Q: The target is an H15 domain-containing protein from Onchocercidae: MGGLTTKSSKKQSGTPGTPKARSKKQGKKIAKTHPSYSQMIKEAISALKDRKGSSRVAILKYISTRYQLGDNGKRVHSQLRLAIKKGIASGKFTLAKGAGVNGSFRLD

The starting binder is an antibody Fv, numbered sequentially along each chain: VH: EVQLQQSGPGLVKPSQTLSLTCAISGDSVSSTEPPWNWIRQSPSRGLEWLGRTLYNKKWLNDYAVSVKSRITINPDTSKNQFSLQLNSVTPEDTAVYYCAREPPTISGGTVKGGNDVWGQGTMVTVSS VL: QAVVTQPASVSGSPGQSITISCTGTSSDVEEFEFVSWYQQHPGKAPKLIIYEVSKRPSGISYRFSGSKSGNTASLTISGLQAEDEANYYCSSFFLRWSFGGGTKVTVL

In silico complex, binder last:
């Protein structure tokens, strides 16, 4: 079973104990190349240690060179913006300067 | 002081695999954070970033979209090197190939960027 | 398709100032937070002369300065000298490095 699987389902009908749900057809899974955006943002802010907070662009630069974020830059920006917005709303991040996702952020 | 020394053949036939090695002194390929890059230069396309490897709790690779189906970059910690392998080459792959290092983004508490250490370059010609 | 563009050549006389432009093909100005400039003499590897738009590495002459406005970054070489004759490349980082086509500087 290699890392790249082109065929996912296998039938084990007729054997004692139906093949477990663990092997149910879920399609191809690829190991994650990075943690959640929330966790990467936390790591970046902690490493940057900017008293005025860390900007979204600074956070992006930090995580872009440490993780494989995929080939779609627009999606990466969208995911980063969403995670910052959710983190501010939940209190994980504090807006230190500016407004919204274009400001600077600290950990709370 | 960090230095990069390249090695590998200068002539490769079409359809074969280009293989180059970059030896590191003054730093470790497995140092956490610094990306180790391959960049090539040709008259028709200028400088072109090909990909990188770096260590952050595990080995992480990223490749330019234009070559990602043909390229592999591998670290070798026992020899303190990293390599480039480019499969199925054509004459369009003729270029000077460079390895280069970026400093960690957070070096001394500041954000840094750019490739500040370069190998000497290896001219690779793809021709029959 | 090029992510950034540069003029093919610029010339100046000794003692003059010249400016090389680097324009992003995207209108997204966030791409120019991490613009870098490289100098390359014939037969030599590129040498980093400006990073983060306007910062000089140790050992780089103050005659080299960088700036940006919108999606256009600029390298200015003041007090032009014969040894400044070289190719100059801008690059931007947005997930991955992209390089401009290079500008040949001729000292008349």
């Amino acid at each position: 079973m290699g890392g790249l699987t082109t065929k996912s389902s296998k039938k084990q009908s007729g054997t004692p104990g139906t093949p477990k749900a663990r092997s149910k057809k879920q399609g191809k899974k690829i190991a994650k190349t990075h943690p959640s955006y929330s966790q990467m943002i936390k790591e970046a802010i902690s490493a940057l240690k900017d008293r005025k907070g860390s900007s979204r662009v600074a956070i992006l630069k930090y995580i872009s060179t440490r993780y494989q974020l995929g080939d779609n830059g627009k999606r990466v920006h969208s995911q980063l913006r969403l995670a910052i917005k959710k983190g501010i709303a939940s209190g994980k991040f504090t807006l230190a300067k500016g407004a919204g996702v274009n400001g600077s952020f600290r950990l709370d | 002081e960090v230095q990069l020394q390249q090695s590998g053949p200068g002539l490769v036939k079409p359809s074969q695999t280009l293989s180059l090695t970059c030896a590191i002194s003054g730093d470790s390929v497995s140092s956490t954070e610094p990306p180790w890059n391959w960049i090539r230069q040709s008259p028709s396309r200028g400088l072109e970033w090909l990909g990188r490897t770096l260590y952050n709790k595990k080995w992480l690779n990223d490749y330019a979209v234009s070559v990602k189906s043909r390229i592999t970059i591998n670290p070798d910690t026992s020899k303190n090197q990293f390599s480039l392998q480019l499969n199925s080459v054509t004459p369009e792959d003729t270029a000077v190939y460079y390895c280069a290092r970026e400093p960690p983004t957070i070096s001394g508490g500041t954000v840094k960027g750019g490739n500040d250490v370069w190998g000497q370059g290896t001219m690779v010609t793809v021709s029959s | 398709q090029a992510v950034v563009t540069q003029p093919a050549s610029v010339s100046g006389s000794p003692g003059q100032s010249i400016t090389i432009s680097c324009t992003g093909t995207s209108s997204d100005v966030e791409e120019f937070e991490f613009v870098s400039w490289y100098q390359q003499h014939p037969g030599k590897a590129p040498k980093l002369i400006i990073y983060e738009v306007s910062k000089r590495p140790s050992g780089i002459s103050y005659r080299f300065s960088g700036s940006k406005s919108g999606n256009t970054a600029s390298l200015t070489i003041s007090g032009l000298q014969a040894e400044d004759e070289a190719n100059y490349y801008c690059s931007s980082f947005f997930l991955r490095w992209s390089f401009g086509g290079g500008t040949k500087v001729t000292v008349l």

Where do they meet?

A: Mainly along the target's helices and loops from Ala47 to Arg81, a surface rich in lysine and arginine. All structures and binding effects here are computed predictions, not laboratory measurements.

Q: True or false: heavy-chain Leu60Tyr/Ile106Phe with light-chain Phe34Leu weakens binding.

A: False; predicted binding barely shifts, so the start remains the current lead. Tyr60 adds target Tyr67 to its Arg66 contact, but Phe106 loses Ile106's packing on target Tyr62 and only grazes Ala47 and Leu48. Leu34 keeps the same partners. Gains and losses may cancel.

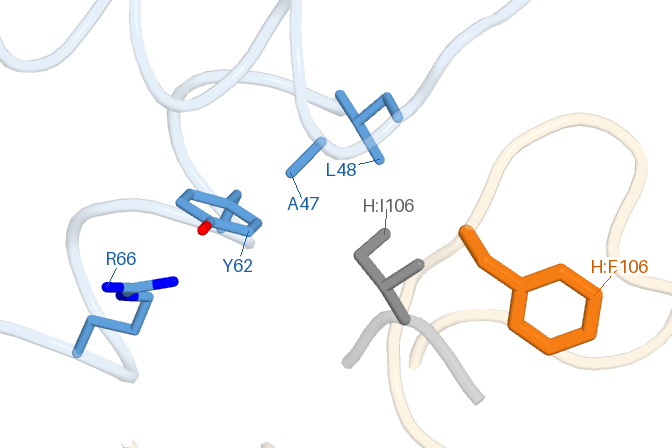
Heavy-chain Ile106Phe near target Ala47, Leu48, Tyr62 and Arg66, with the old side chain gray, the new orange and the target blue. The close-ups each come from a single predicted structure, whose polar contacts are dashed; the text counts only contacts that most of the models share.

Q: Rate heavy-chain Asn56Arg with light-chain Glu30Ser/Leu95Glu: helps, hurts or neutral?

A: It hurts predicted binding badly, and no reliable pose emerges. Previously, Asn56 brushed target Arg66, Glu30 paired with target Arg81, and Leu95 lay against target Gly73 and Val76. Charge repulsion or a buried acid could be responsible.

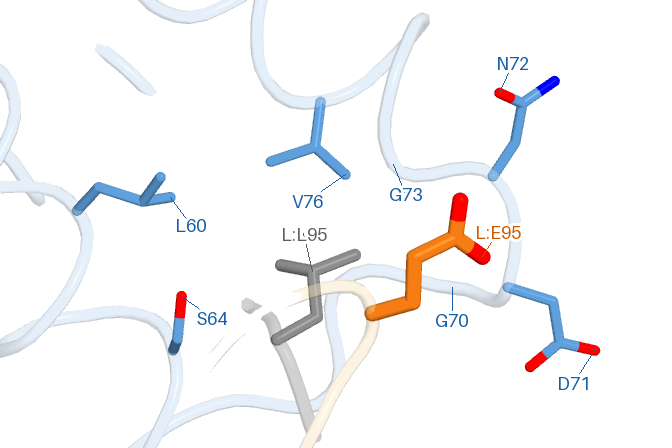
Light-chain Leu95Glu, laid onto the earlier pose, near target Leu60, Asp71, Gly73 and Val76.

Q: Would you keep or drop light-chain Glu30Asp?

A: Keep it as the current lead; predicted binding improves. The shorter acid gives up the salt bridge to target Arg81, while light-chain Phe94 gains target Lys74. That exchange does not clearly explain the improvement.

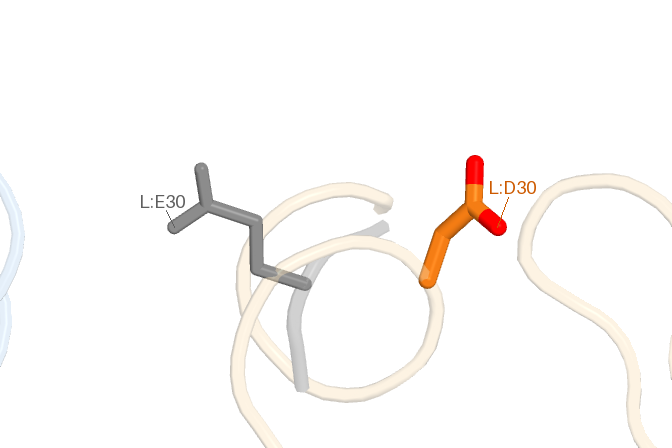
Light-chain Glu30Asp, with the old binder laid onto the new pose and no target residue close enough to draw.

Q: True or false: heavy-chain Pro34Leu/Lys58Arg with light-chain Leu95Trp weakens binding.

A: False; modelled binding strengthens, making this the current lead. Arg58 gains a hydrogen bond to target Arg66's backbone. The broad Trp95 ring trades target Leu69 and Val76 for Leu60, Gly70 and Asp71. Position 34, in CDR-H1, has no steady contact before or after. This trial cannot apportion the credit.

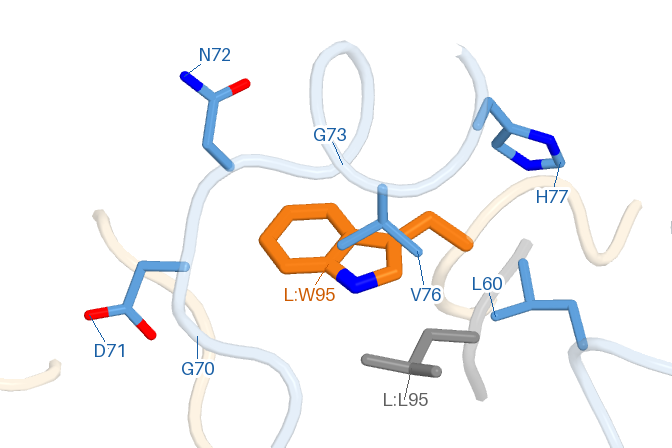
Light-chain Leu95Trp among target Leu60, Gly70, Asp71, Gly73 and Val76.

Q: How does heavy-chain Gly113Arg rate?

A: It hurts predicted binding greatly. Gly113 grazed target Lys61; Arg113 finds no steady partner, and heavy-chain Ile106 and Val111 lose target Leu48. A bulky cation probably disturbs CDR-H3 beside this positive surface.

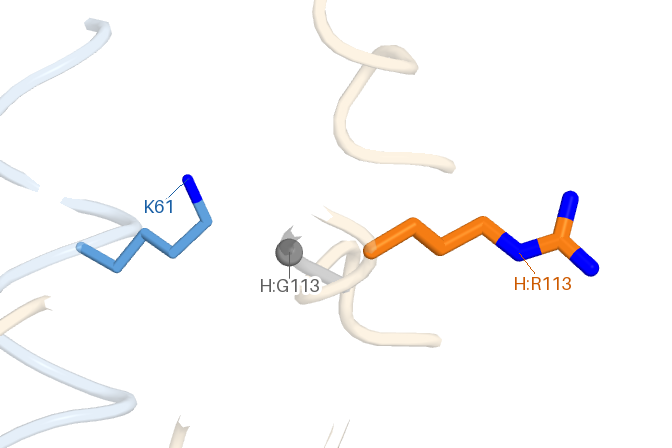
Heavy-chain Gly113Arg near target Lys61.

Q: Keep or drop heavy-chain Gly109Asp with light-chain Trp95Thr?

A: Drop it; computed binding suffers greatly and the pose shifts. Asp109 loses glycine's backbone hydrogen bond with target Lys49, while little Thr95 reaches only target Val76, abandoning the patch tryptophan covered. Either loss could matter.

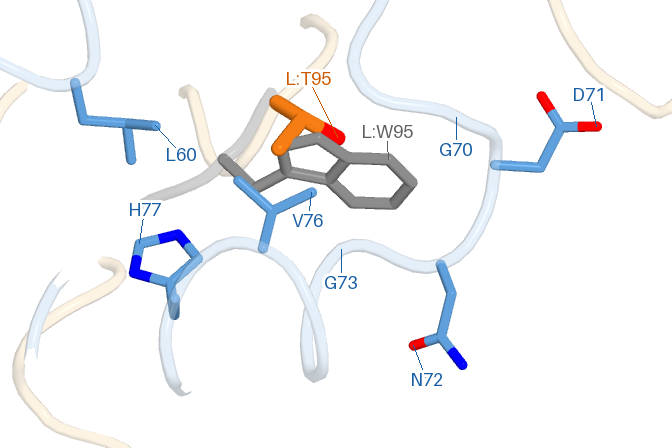
Light-chain Trp95Thr near target Leu60, Asp71, Gly73 and Val76.

Q: True or false: heavy-chain Asn56Glu weakens binding.

A: True; it is predicted to be far weaker. Glu56 gains a salt bridge to target Arg66, but asparagine's hydrogen bond to target Thr65's backbone disappears, as does heavy-chain Leu54's packing there. This CDR-H2 spot seems to suit a short, neutral hydrogen-bond donor.

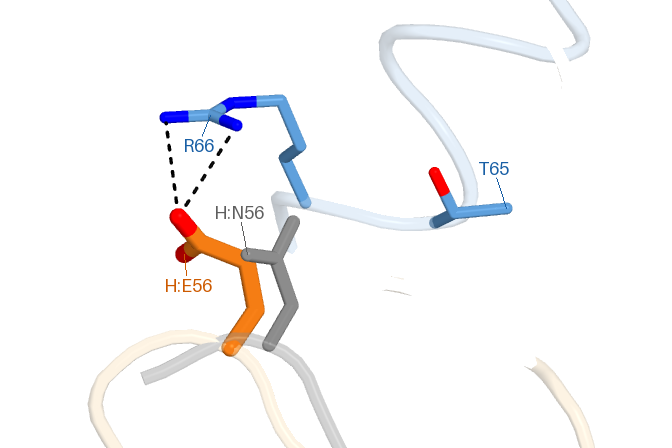
Heavy-chain Asn56Glu beside target Thr65 and Arg66.

Q: Does heavy-chain Arg58Lys with light-chain Trp95Leu help or hurt?

A: It is predicted to be neutral, so the current lead stands. Lys58 loses the bond to target Arg66, while Leu95 still covers target Leu60, Asp71 and Gly73. Since both are reversions, the earlier gain may owe most to the remaining heavy-chain Leu34.

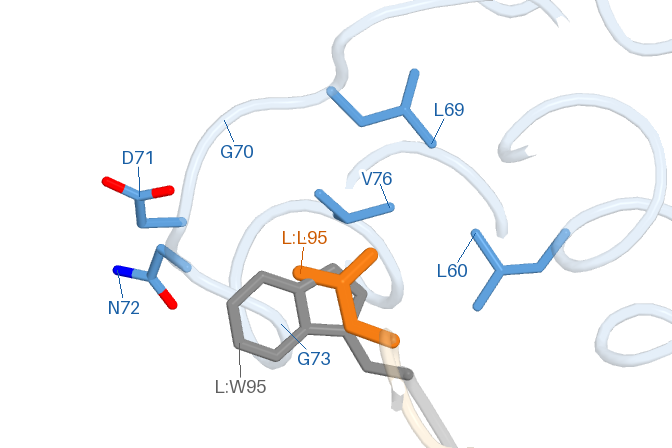
Light-chain Trp95Leu among target Leu60, Asp71, Gly73 and Val76.

Q: Would you keep heavy-chain Arg58Glu/Gly109Trp?

A: No; modelled binding suffers. The hydrogen bonds to target Arg66 and Lys49 vanish, the pose moves, and CDR-H3 slips off target Leu48. Position 58 has lost its bond harmlessly before, so suspicion leans toward replacing the flexible glycine.

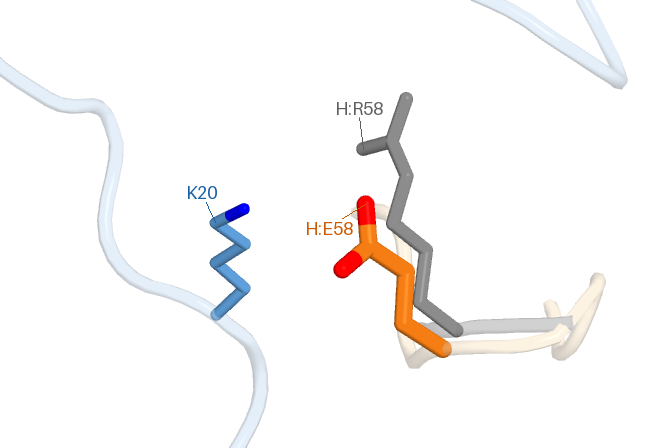
Heavy-chain Arg58Glu and target Lys20, with the old binder laid onto the new pose.

Q: True or false: heavy-chain Leu34Asp weakens binding.

A: True, and the predicted loss is large. Neither residue steadily touches the target, yet heavy-chain Asn56 loses its bond to target Thr65 and other contacts rearrange. Leucine may support the binding loops in a way a charged residue cannot.

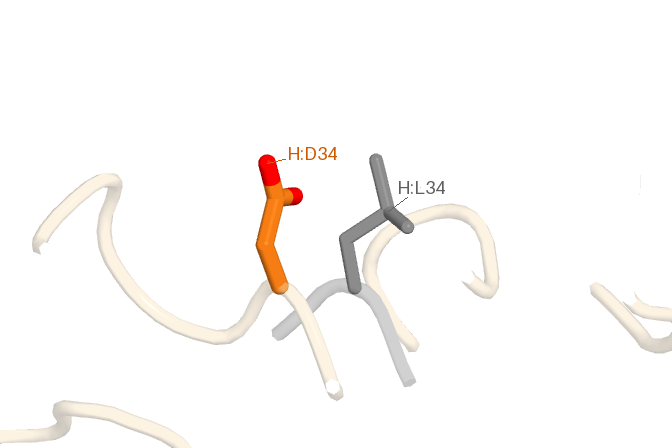
Heavy-chain Leu34Asp, with no target residue close enough to draw.

Q: Rate heavy-chain Glu33Phe/Thr110Ser/Lys112Leu.

A: It hurts predicted binding. Phe33 replaces a salt bridge to target Arg66 with packing, Ser110 lets go of target Asp50, and Leu112 retains a backbone bond to target Lys61. The pose also shifts, obscuring which mutation matters.

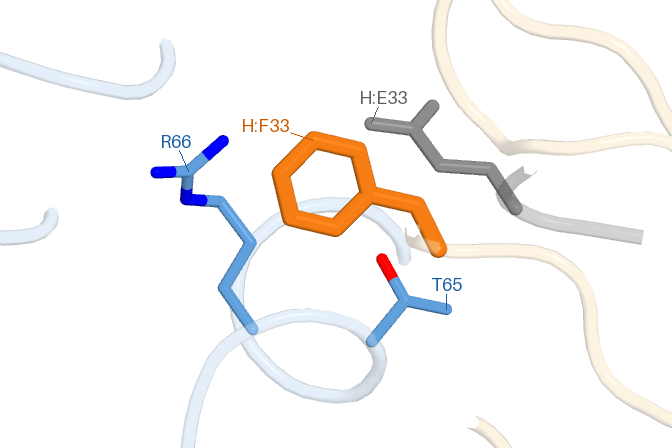
Heavy-chain Glu33Phe beside target Thr65 and Arg66.

Q: Keep or drop heavy-chain Arg58Lys with light-chain Glu31Asp/Glu33Asp?

A: Either way; computed binding hardly moves, and the current lead stays. Lys58 again loses target Arg66. Asp31 swaps a salt bridge with target Arg56 for a hydrogen bond to Val57's backbone. Asp33 still bonds to target Ser55 but leaves Val57. CDR-L1 apparently tolerates shorter acids.

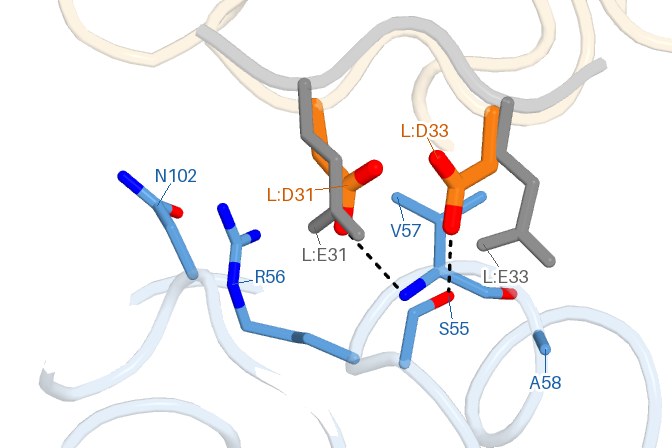
Light-chain Glu31Asp/Glu33Asp near target Ser55, Arg56 and Val57.

Q: True or false: heavy-chain Ile106Met/Val111Trp with light-chain Phe34Met weakens binding.

A: True; modelled binding is far weaker, with a shifted pose. Met106 loses target Tyr62, Trp111 loses target Leu48 and Ala58, and Met34 loses target Ala58 and Lys61. All remain hydrophobic, suggesting that shape matters here.

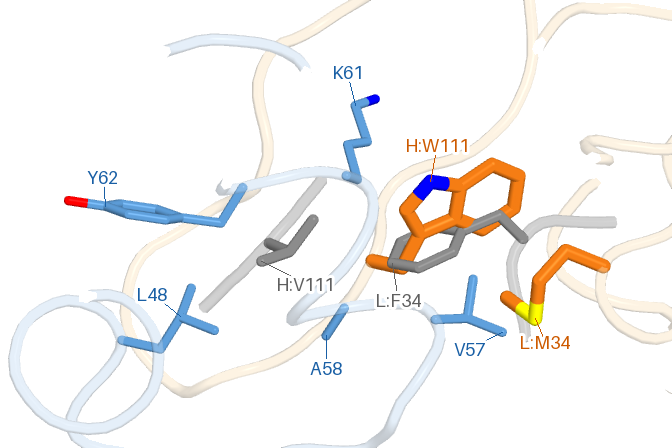
Heavy-chain Val111Trp and light-chain Phe34Met near target Leu48, Val57, Ala58, Lys61 and Tyr62.

Q: How would you rate heavy-chain Thr105Gln with light-chain Glu33Val?

A: It helps predicted binding and becomes the current lead. Thr105 rested on target Lys61 and Thr65. The longer Gln105 packs against target Leu48, Lys61 and Tyr62 and hydrogen-bonds to the backbones of Ala58 and Tyr62, while heavy-chain Val111 withdraws. Val33 gives up target Ser55 but keeps nonpolar Val57. Either mutation could contribute.

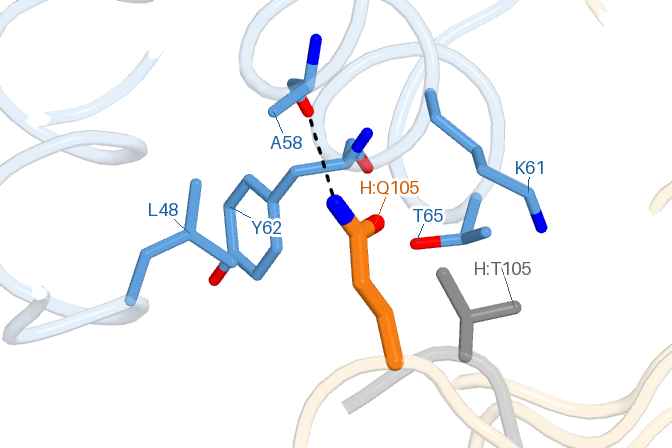
Heavy-chain Thr105Gln among target Leu48, Ala58, Lys61, Tyr62 and Thr65.

Q: Which design is best overall?

A: The one carrying heavy-chain Pro34Leu/Lys58Arg/Thr105Gln and light-chain Glu30Asp/Glu33Val/Leu95Trp, predicted to bind far better than the start, with a confident interface: VH: EVQLQQSGPGLVKPSQTLSLTCAISGDSVSSTELPWNWIRQSPSRGLEWLGRTLYNKRWLNDYAVSVKSRITINPDTSKNQFSLQLNSVTPEDTAVYYCAREPPQISGGTVKGGNDVWGQGTMVTVSS VL: QAVVTQPASVSGSPGQSITISCTGTSSDVDEFVFVSWYQQHPGKAPKLIIYEVSKRPSGISYRFSGSKSGNTASLTISGLQAEDEANYYCSSFFWRWSFGGGTKVTVL

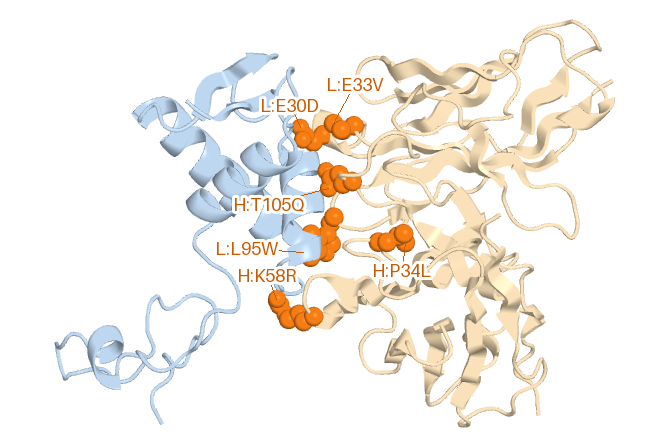
The final complex, target pale blue and binder pale orange, with side chains that differ from the start as orange spheres.

Q: What does this target want from a binder?

A: The predictions favor hydrophobic cover: heavy-chain Ile106 on target Ala47, Leu48 and Tyr62, light-chain Phe34 on target Val57 and Lys61, and tryptophan or leucine at light-chain 95 over target Leu60 and Gly73. Neutral amides at heavy-chain 56 and 105 bond to the target's backbone.

In the final model, heavy-chain Glu102 pairs with target Lys61, light-chain Asp28 and Asp30 with target Arg56, and heavy-chain Lys68 and light-chain Arg96 with target Asp71.

The predictions also favor keeping heavy-chain Leu34, Gly113 and probably Gly109. They argue against crowding CDR-H3, against polar replacements at light-chain 95 (tried only in combination), and against adding acids merely because the target is basic.